A nanobody against a BrnT family toxin

The surface covered by the binder ran from the end of a short helix into the adjoining β-strand and across neighbouring side chains, mixing acidic groups, exposed backbone and hydrophobic residues. It belonged to a BrnT family toxin from the Rhizobium/Agrobacterium group, and the binder was a 125-residue nanobody. Residues are numbered sequentially along each chain, not by an antibody scheme.

Target sequence: MKITFDETKRAKTLRERQLDMAHLTIDFFEHATVFEARDDRFMAIGEFDGLAVTVIFKFLGTEAISVISFRRASRKERTWI

Starting nanobody: QVQLVESGGGLVQAGGSLRLACIASGRTVRPKTMAWFRQAPGKEREFVAAIRLISGTTYYGESVKGRFTISRDNAKNTVYLQMNRLKPEDTAVYFCAATYNSDGDVSDPDSYSFWGQGTQVTVSS

All structures and changes in binding were predicted by computer, and none was measured in the laboratory.

In the starting model, Thr28 and Arg30 of the nanobody's CDR1 paired with the backbone of the target strand at Glu36 and Val34, while nanobody Val29 lay against target Thr33, Phe35 and Trp80. Parts of CDR1, CDR2 and CDR3 converged on the helix end around target Glu30, and framework Asn74 touched target Phe59. Each design carried one nanobody edit and was compared with the reference, the best design up to that point.

1. S102Q altered a CDR3 serine that hydrogen-bonded to the backbone of target Glu30 and rested against target His31. Predicted binding was weaker. The glutamine touched and hydrogen-bonded to Glu30 but left His31, and nanobody Lys32 lost its bond to the backbone of target Phe29 and its packing against Glu30. The longer side chain may have disturbed this closely shared site.

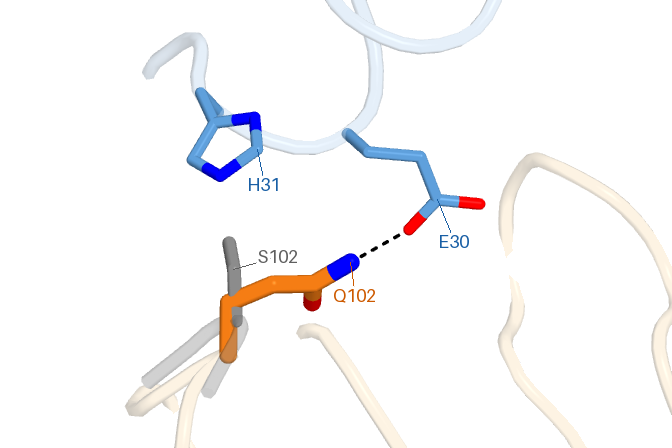
S102Q beside target Glu30 and His31, with the old side chain in gray, the new one in orange and target residues in blue. The close-ups each come from a single predicted structure, whose polar contacts are dashed; the description keeps to bonds found in a majority of the models.

2. D103R reversed the charge of the next CDR3 residue, an aspartate that only grazed target His31. The edit was predicted to be tolerated. The arginine found no lasting partner, and nanobody Ser102 lost its bond to the Glu30 backbone, which suggested that neither this bond nor the negative charge was essential.

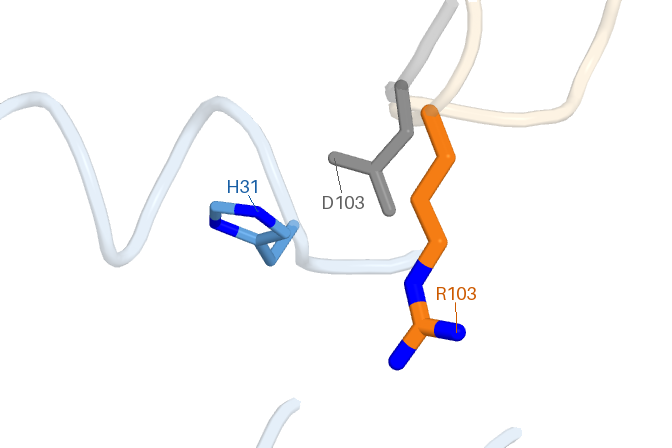
D103R near target His31.

3. K32N shortened a CDR1 lysine that hydrogen-bonded to the backbone of target Phe29, Glu30 and Ala32 and lay against Glu30. Computed binding went down. Asparagine kept only the bond to Glu30, and nanobody Ser102 lost its own bond there. Helix ends expose carbonyl oxygens that suit a positive amino group, and a short, neutral amide probably could not serve them as well.

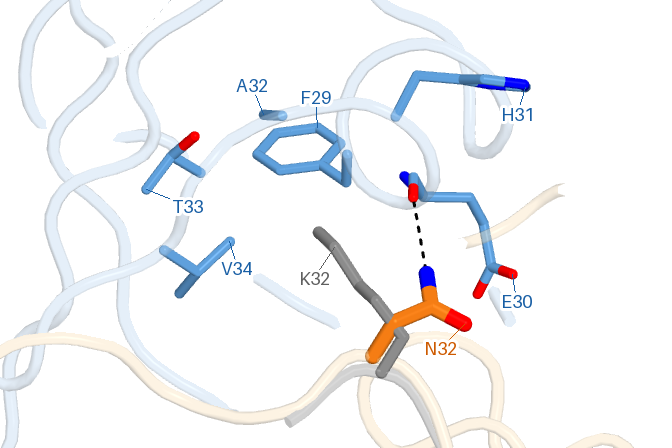
K32N with target residues Phe29 to Val34.

4. I54E put an acid in place of a CDR2 isoleucine that rested against target Val34. The result was a large predicted loss, and the nanobody could no longer be placed reliably. In the reference, this position faced a largely hydrophobic patch including target Phe29, Phe57 and Phe59, where burying a carboxylate, with Glu30 also nearby, would probably be costly.

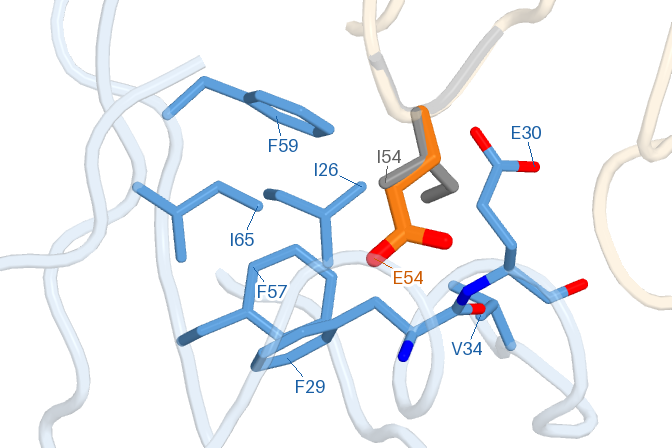
I54E laid onto the earlier design's pose, among target Ile26, Phe29, Glu30, Val34, Phe57, Phe59 and Ile65.

5. S55V removed the hydroxyl of a CDR2 serine that hydrogen-bonded to target Glu30 through both side chain and backbone. Predicted binding was essentially unchanged. Valine instead nestled against target Ile26 and Glu30, and framework Arg72 gained a bond to the backbone of target Thr62. These contacts may have offset the lost hydrogen bonds.

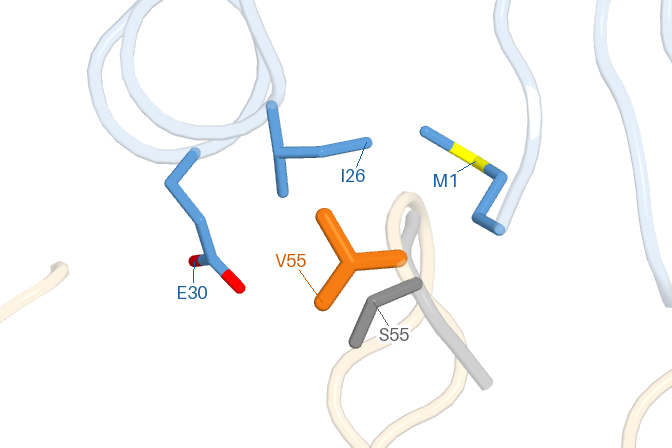
S55V with target Met1, Ile26 and Glu30.

6. K32I exchanged the lysine bonded to the backbone of target Phe29, Glu30 and Ala32 for a branched hydrocarbon. This was predicted to be damaging. Isoleucine merely brushed Glu30, and a new bond from nanobody Ser102 to target His31 did not compensate. With no side-chain donor, it presumably left the helix end unsatisfied.

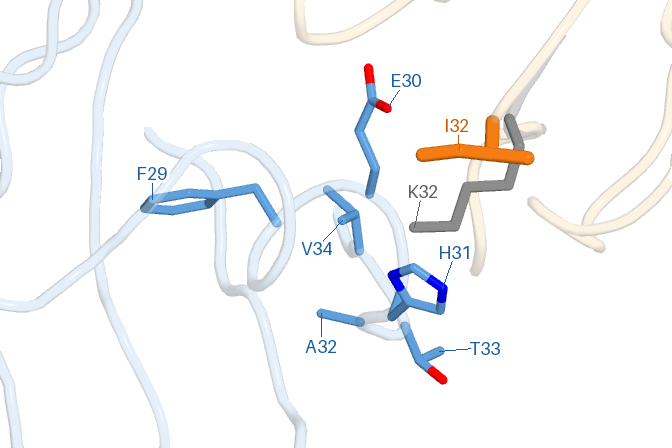
K32I with target residues Phe29 to Val34.

7. S55N gave an amide to the CDR2 position that hydrogen-bonded to target Glu30. Computed binding fell. Asparagine nevertheless kept the serine's bonds, and framework Asn74 gained one to the backbone of target Gly61. The contacts therefore did not explain the loss.

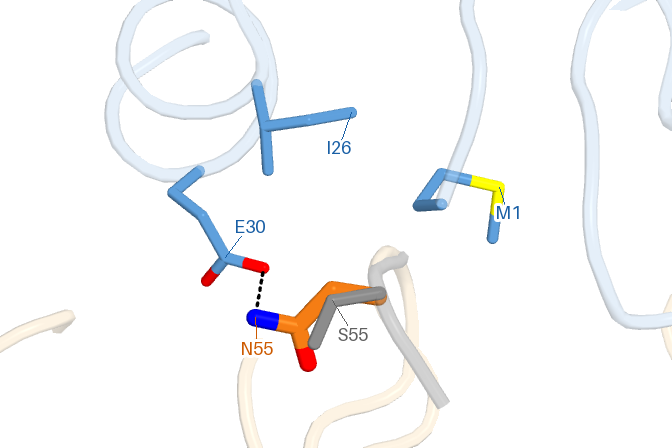
S55N with target Met1, Ile26 and Glu30.

8. D103H introduced an imidazole where the aspartate lightly touched target His31. Computed binding stayed level. The histidine made the same glancing contact, consistent with a position at the rim of the interface.

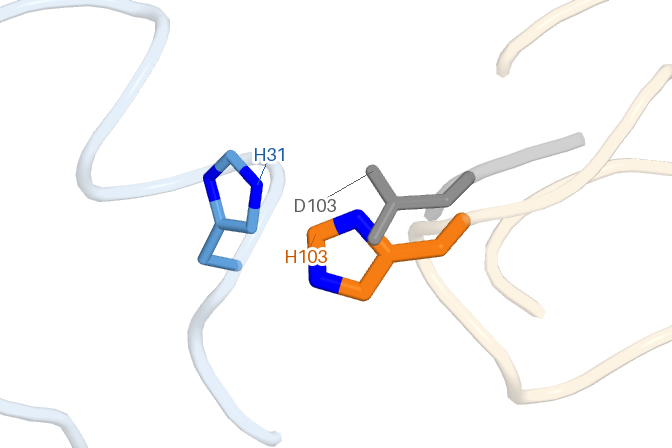
D103H near target His31.

9. R30D reversed the charge of the CDR1 arginine whose backbone paired with target Val34 and whose side chain lay across target Glu36 and Phe42. Predicted binding was far weaker, and no dependable arrangement of the complex emerged. A short carboxylate was probably repelled by Glu36 and ill suited to the nonpolar Val34 and Phe42.

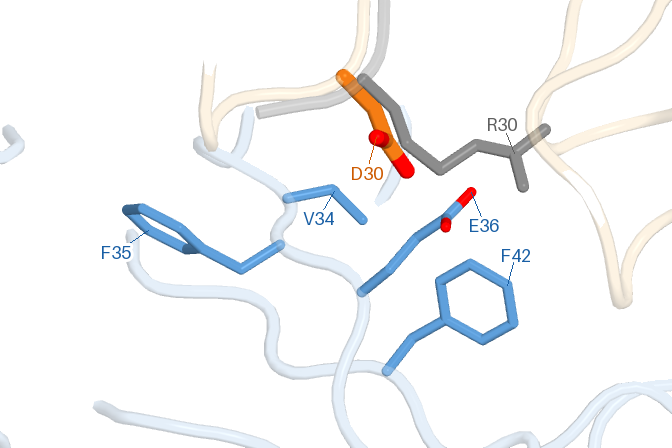
R30D with target Val34, Phe35, Glu36 and Phe42.

10. D103A trimmed the aspartate skimming target His31 to a methyl group. There was no appreciable predicted gain or loss. Alanine made no persistent contact, although nanobody Arg30 now reached target Phe59. The aspartate side chain again appeared dispensable.

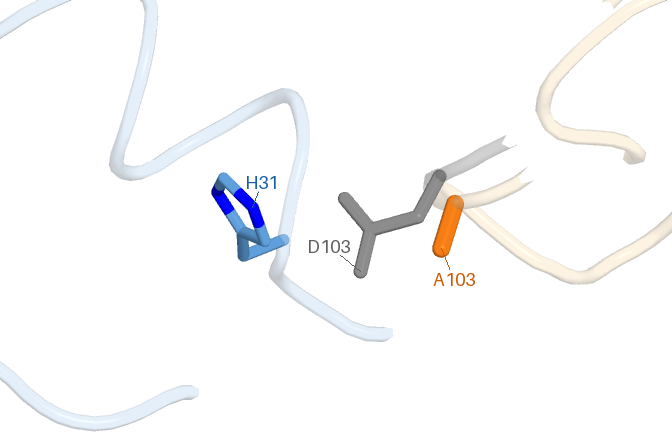
D103A near target His31.

11. K32H placed a ring where lysine bonded to the backbone of target Phe29, Glu30 and Ala32. A predicted loss followed, with a binding mode too uncertain for contacts to be assigned. Histidine is shorter, stiffer and mostly uncharged, so it probably shared the shortcomings of asparagine and isoleucine.

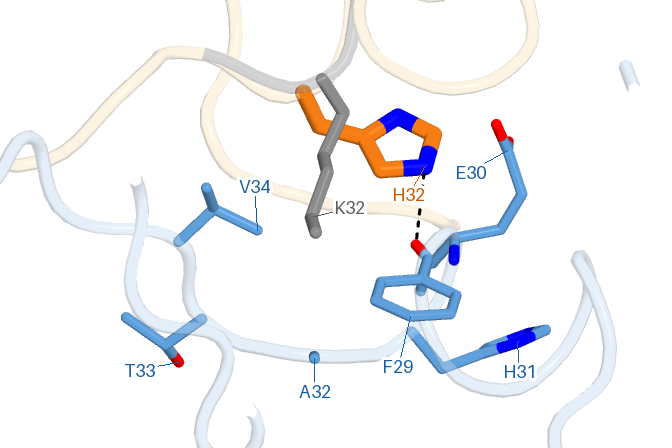
K32H with target residues Phe29 to Val34.

12. R30Y substituted an aromatic residue for the arginine that paired with target Val34 and covered Glu36 and Phe42. The change was predicted to be neutral. Tyrosine kept these contacts and also leaned on Val34, while nanobody Thr28 lost its backbone bond to Glu36. The positive charge thus seemed unnecessary, and the added packing may have balanced the lost bond.

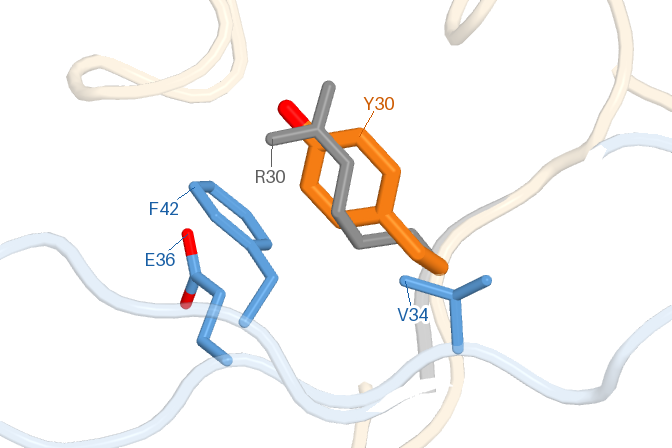
R30Y with target Val34, Glu36 and Phe42.

13. D103L made the residue at the edge of target His31 hydrophobic. Predicted binding held steady. Leucine hardly reached His31, and nanobody Ser102 again lost its bond to the Glu30 backbone without evident cost. Position 103 had been indifferent to every chemistry tried.

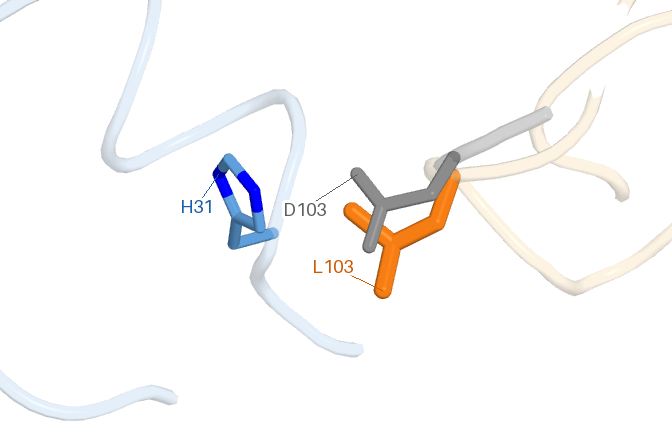
D103L near target His31.

14. R30L put an aliphatic side chain in place of the arginine that paired with target Val34 and lay over Glu36 and Phe42. Computed binding went up, and this design became the reference. Leucine kept the backbone bond and settled against Val34, while framework Asn74 and Ala75 reached target Phe42 and Asp40, respectively. Nanobody Val29 left target Trp80, and Lys32 lost its bond to Phe29 and its packing against Glu30. A compact hydrophobe, less bulky than arginine or tyrosine, may have let the framework move closer.

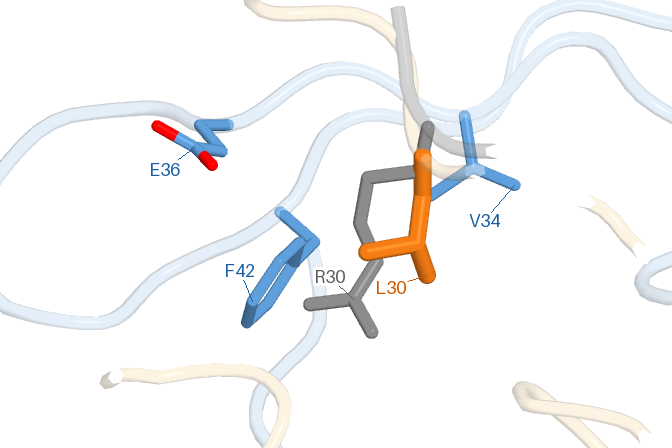
R30L with target Val34, Glu36 and Phe42.

15. Y100D, made on the Leu30 reference, replaced a CDR3 tyrosine that had no stable contact with the target. The edit was predicted to be advantageous and was carried forward. The aspartate made no stable contact either, but nanobody Lys32 regained its bond to the backbone of target Phe29. The effect was probably indirect, perhaps through the shape of the loops, though the contacts did not establish a cause.

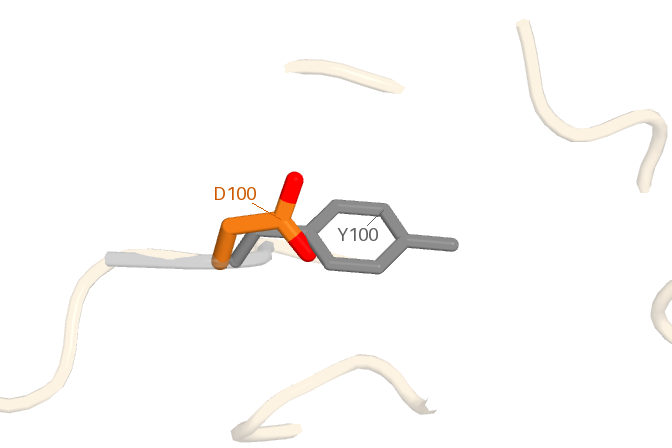
Y100D, with no target residue close enough to be drawn.

16. S102P, added to Leu30 and Asp100, replaced the serine that in this reference hydrogen-bonded to the backbone of target Glu30. Predicted binding was stronger, and the design became the new reference. Proline gave up that bond and lay against target His31. Its compact ring may have fitted the histidine while stiffening CDR3.

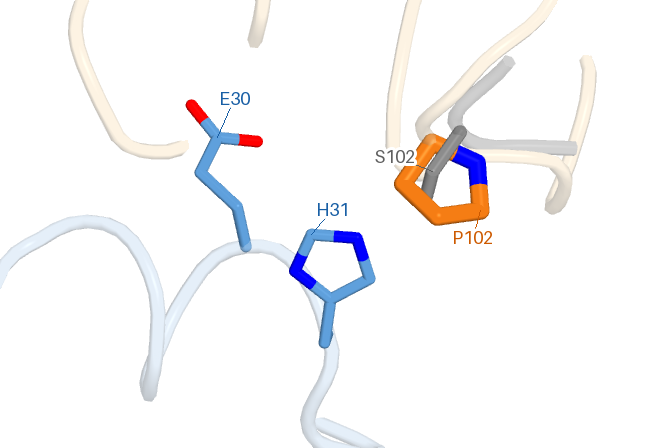
S102P with target Glu30 and His31.

17. P102I exchanged the proline resting on target His31 for a larger, branched residue. Computed binding declined, so proline was retained. Isoleucine contacted Glu30 instead of His31, and nanobody Lys32 lost its bond to target Phe29, although Leu30 gained contact with target Phe42. Glutamine had shifted the position 102 and Lys32 contacts similarly, suggesting that larger side chains here crowd the helix end.

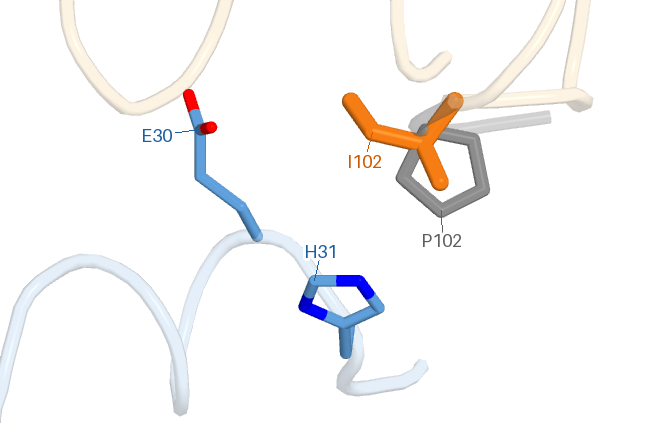
P102I with target Glu30 and His31.

The best design combined R30L, Y100D and S102P. Its predicted binding was far stronger than that of the starting nanobody, and its interface was modelled with confidence.

Final nanobody: QVQLVESGGGLVQAGGSLRLACIASGRTVLPKTMAWFRQAPGKEREFVAAIRLISGTTYYGESVKGRFTISRDNAKNTVYLQMNRLKPEDTAVYFCAATDNPDGDVSDPDSYSFWGQGTQVTVSS

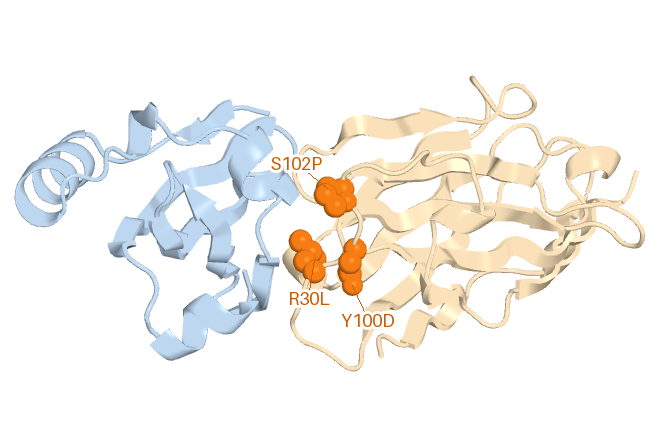
The whole final complex, with the target in pale blue, the nanobody in pale orange and the side chains that differ from the start as orange spheres.

The predictions favored a binder that paired with the target's strand, covered the adjacent hydrophobic patch and supplied hydrogen bonds to the helix end. In the final model, nanobody Thr28 and Leu30 paired with the backbone of target Glu36 and Val34, and nanobody Val29 lay against target Thr33 and Phe35. Framework Asn74, Ala75 and Asn77 extended the interface over target Phe42, Phe59, Asp40 and Glu36, although these positions, like 28 and 29, were never varied.

Among the nanobody positions tested, 30 did best with a compact hydrophobe against target Val34, and 54 with its isoleucine against target Phe29 and Val34. Position 32 favored the long, positive lysine directed at the backbone of target Phe29, Glu30 and Ala32, and position 102 a proline beside target His31. Serine or valine suited position 55, aspartate was preferred to tyrosine at 100, and 103 accepted varied side chains. The predictions argued most strongly against acidic residues at 30 and 54, and also against replacing Lys32, placing asparagine at 55, or using larger side chains such as glutamine and isoleucine at 102.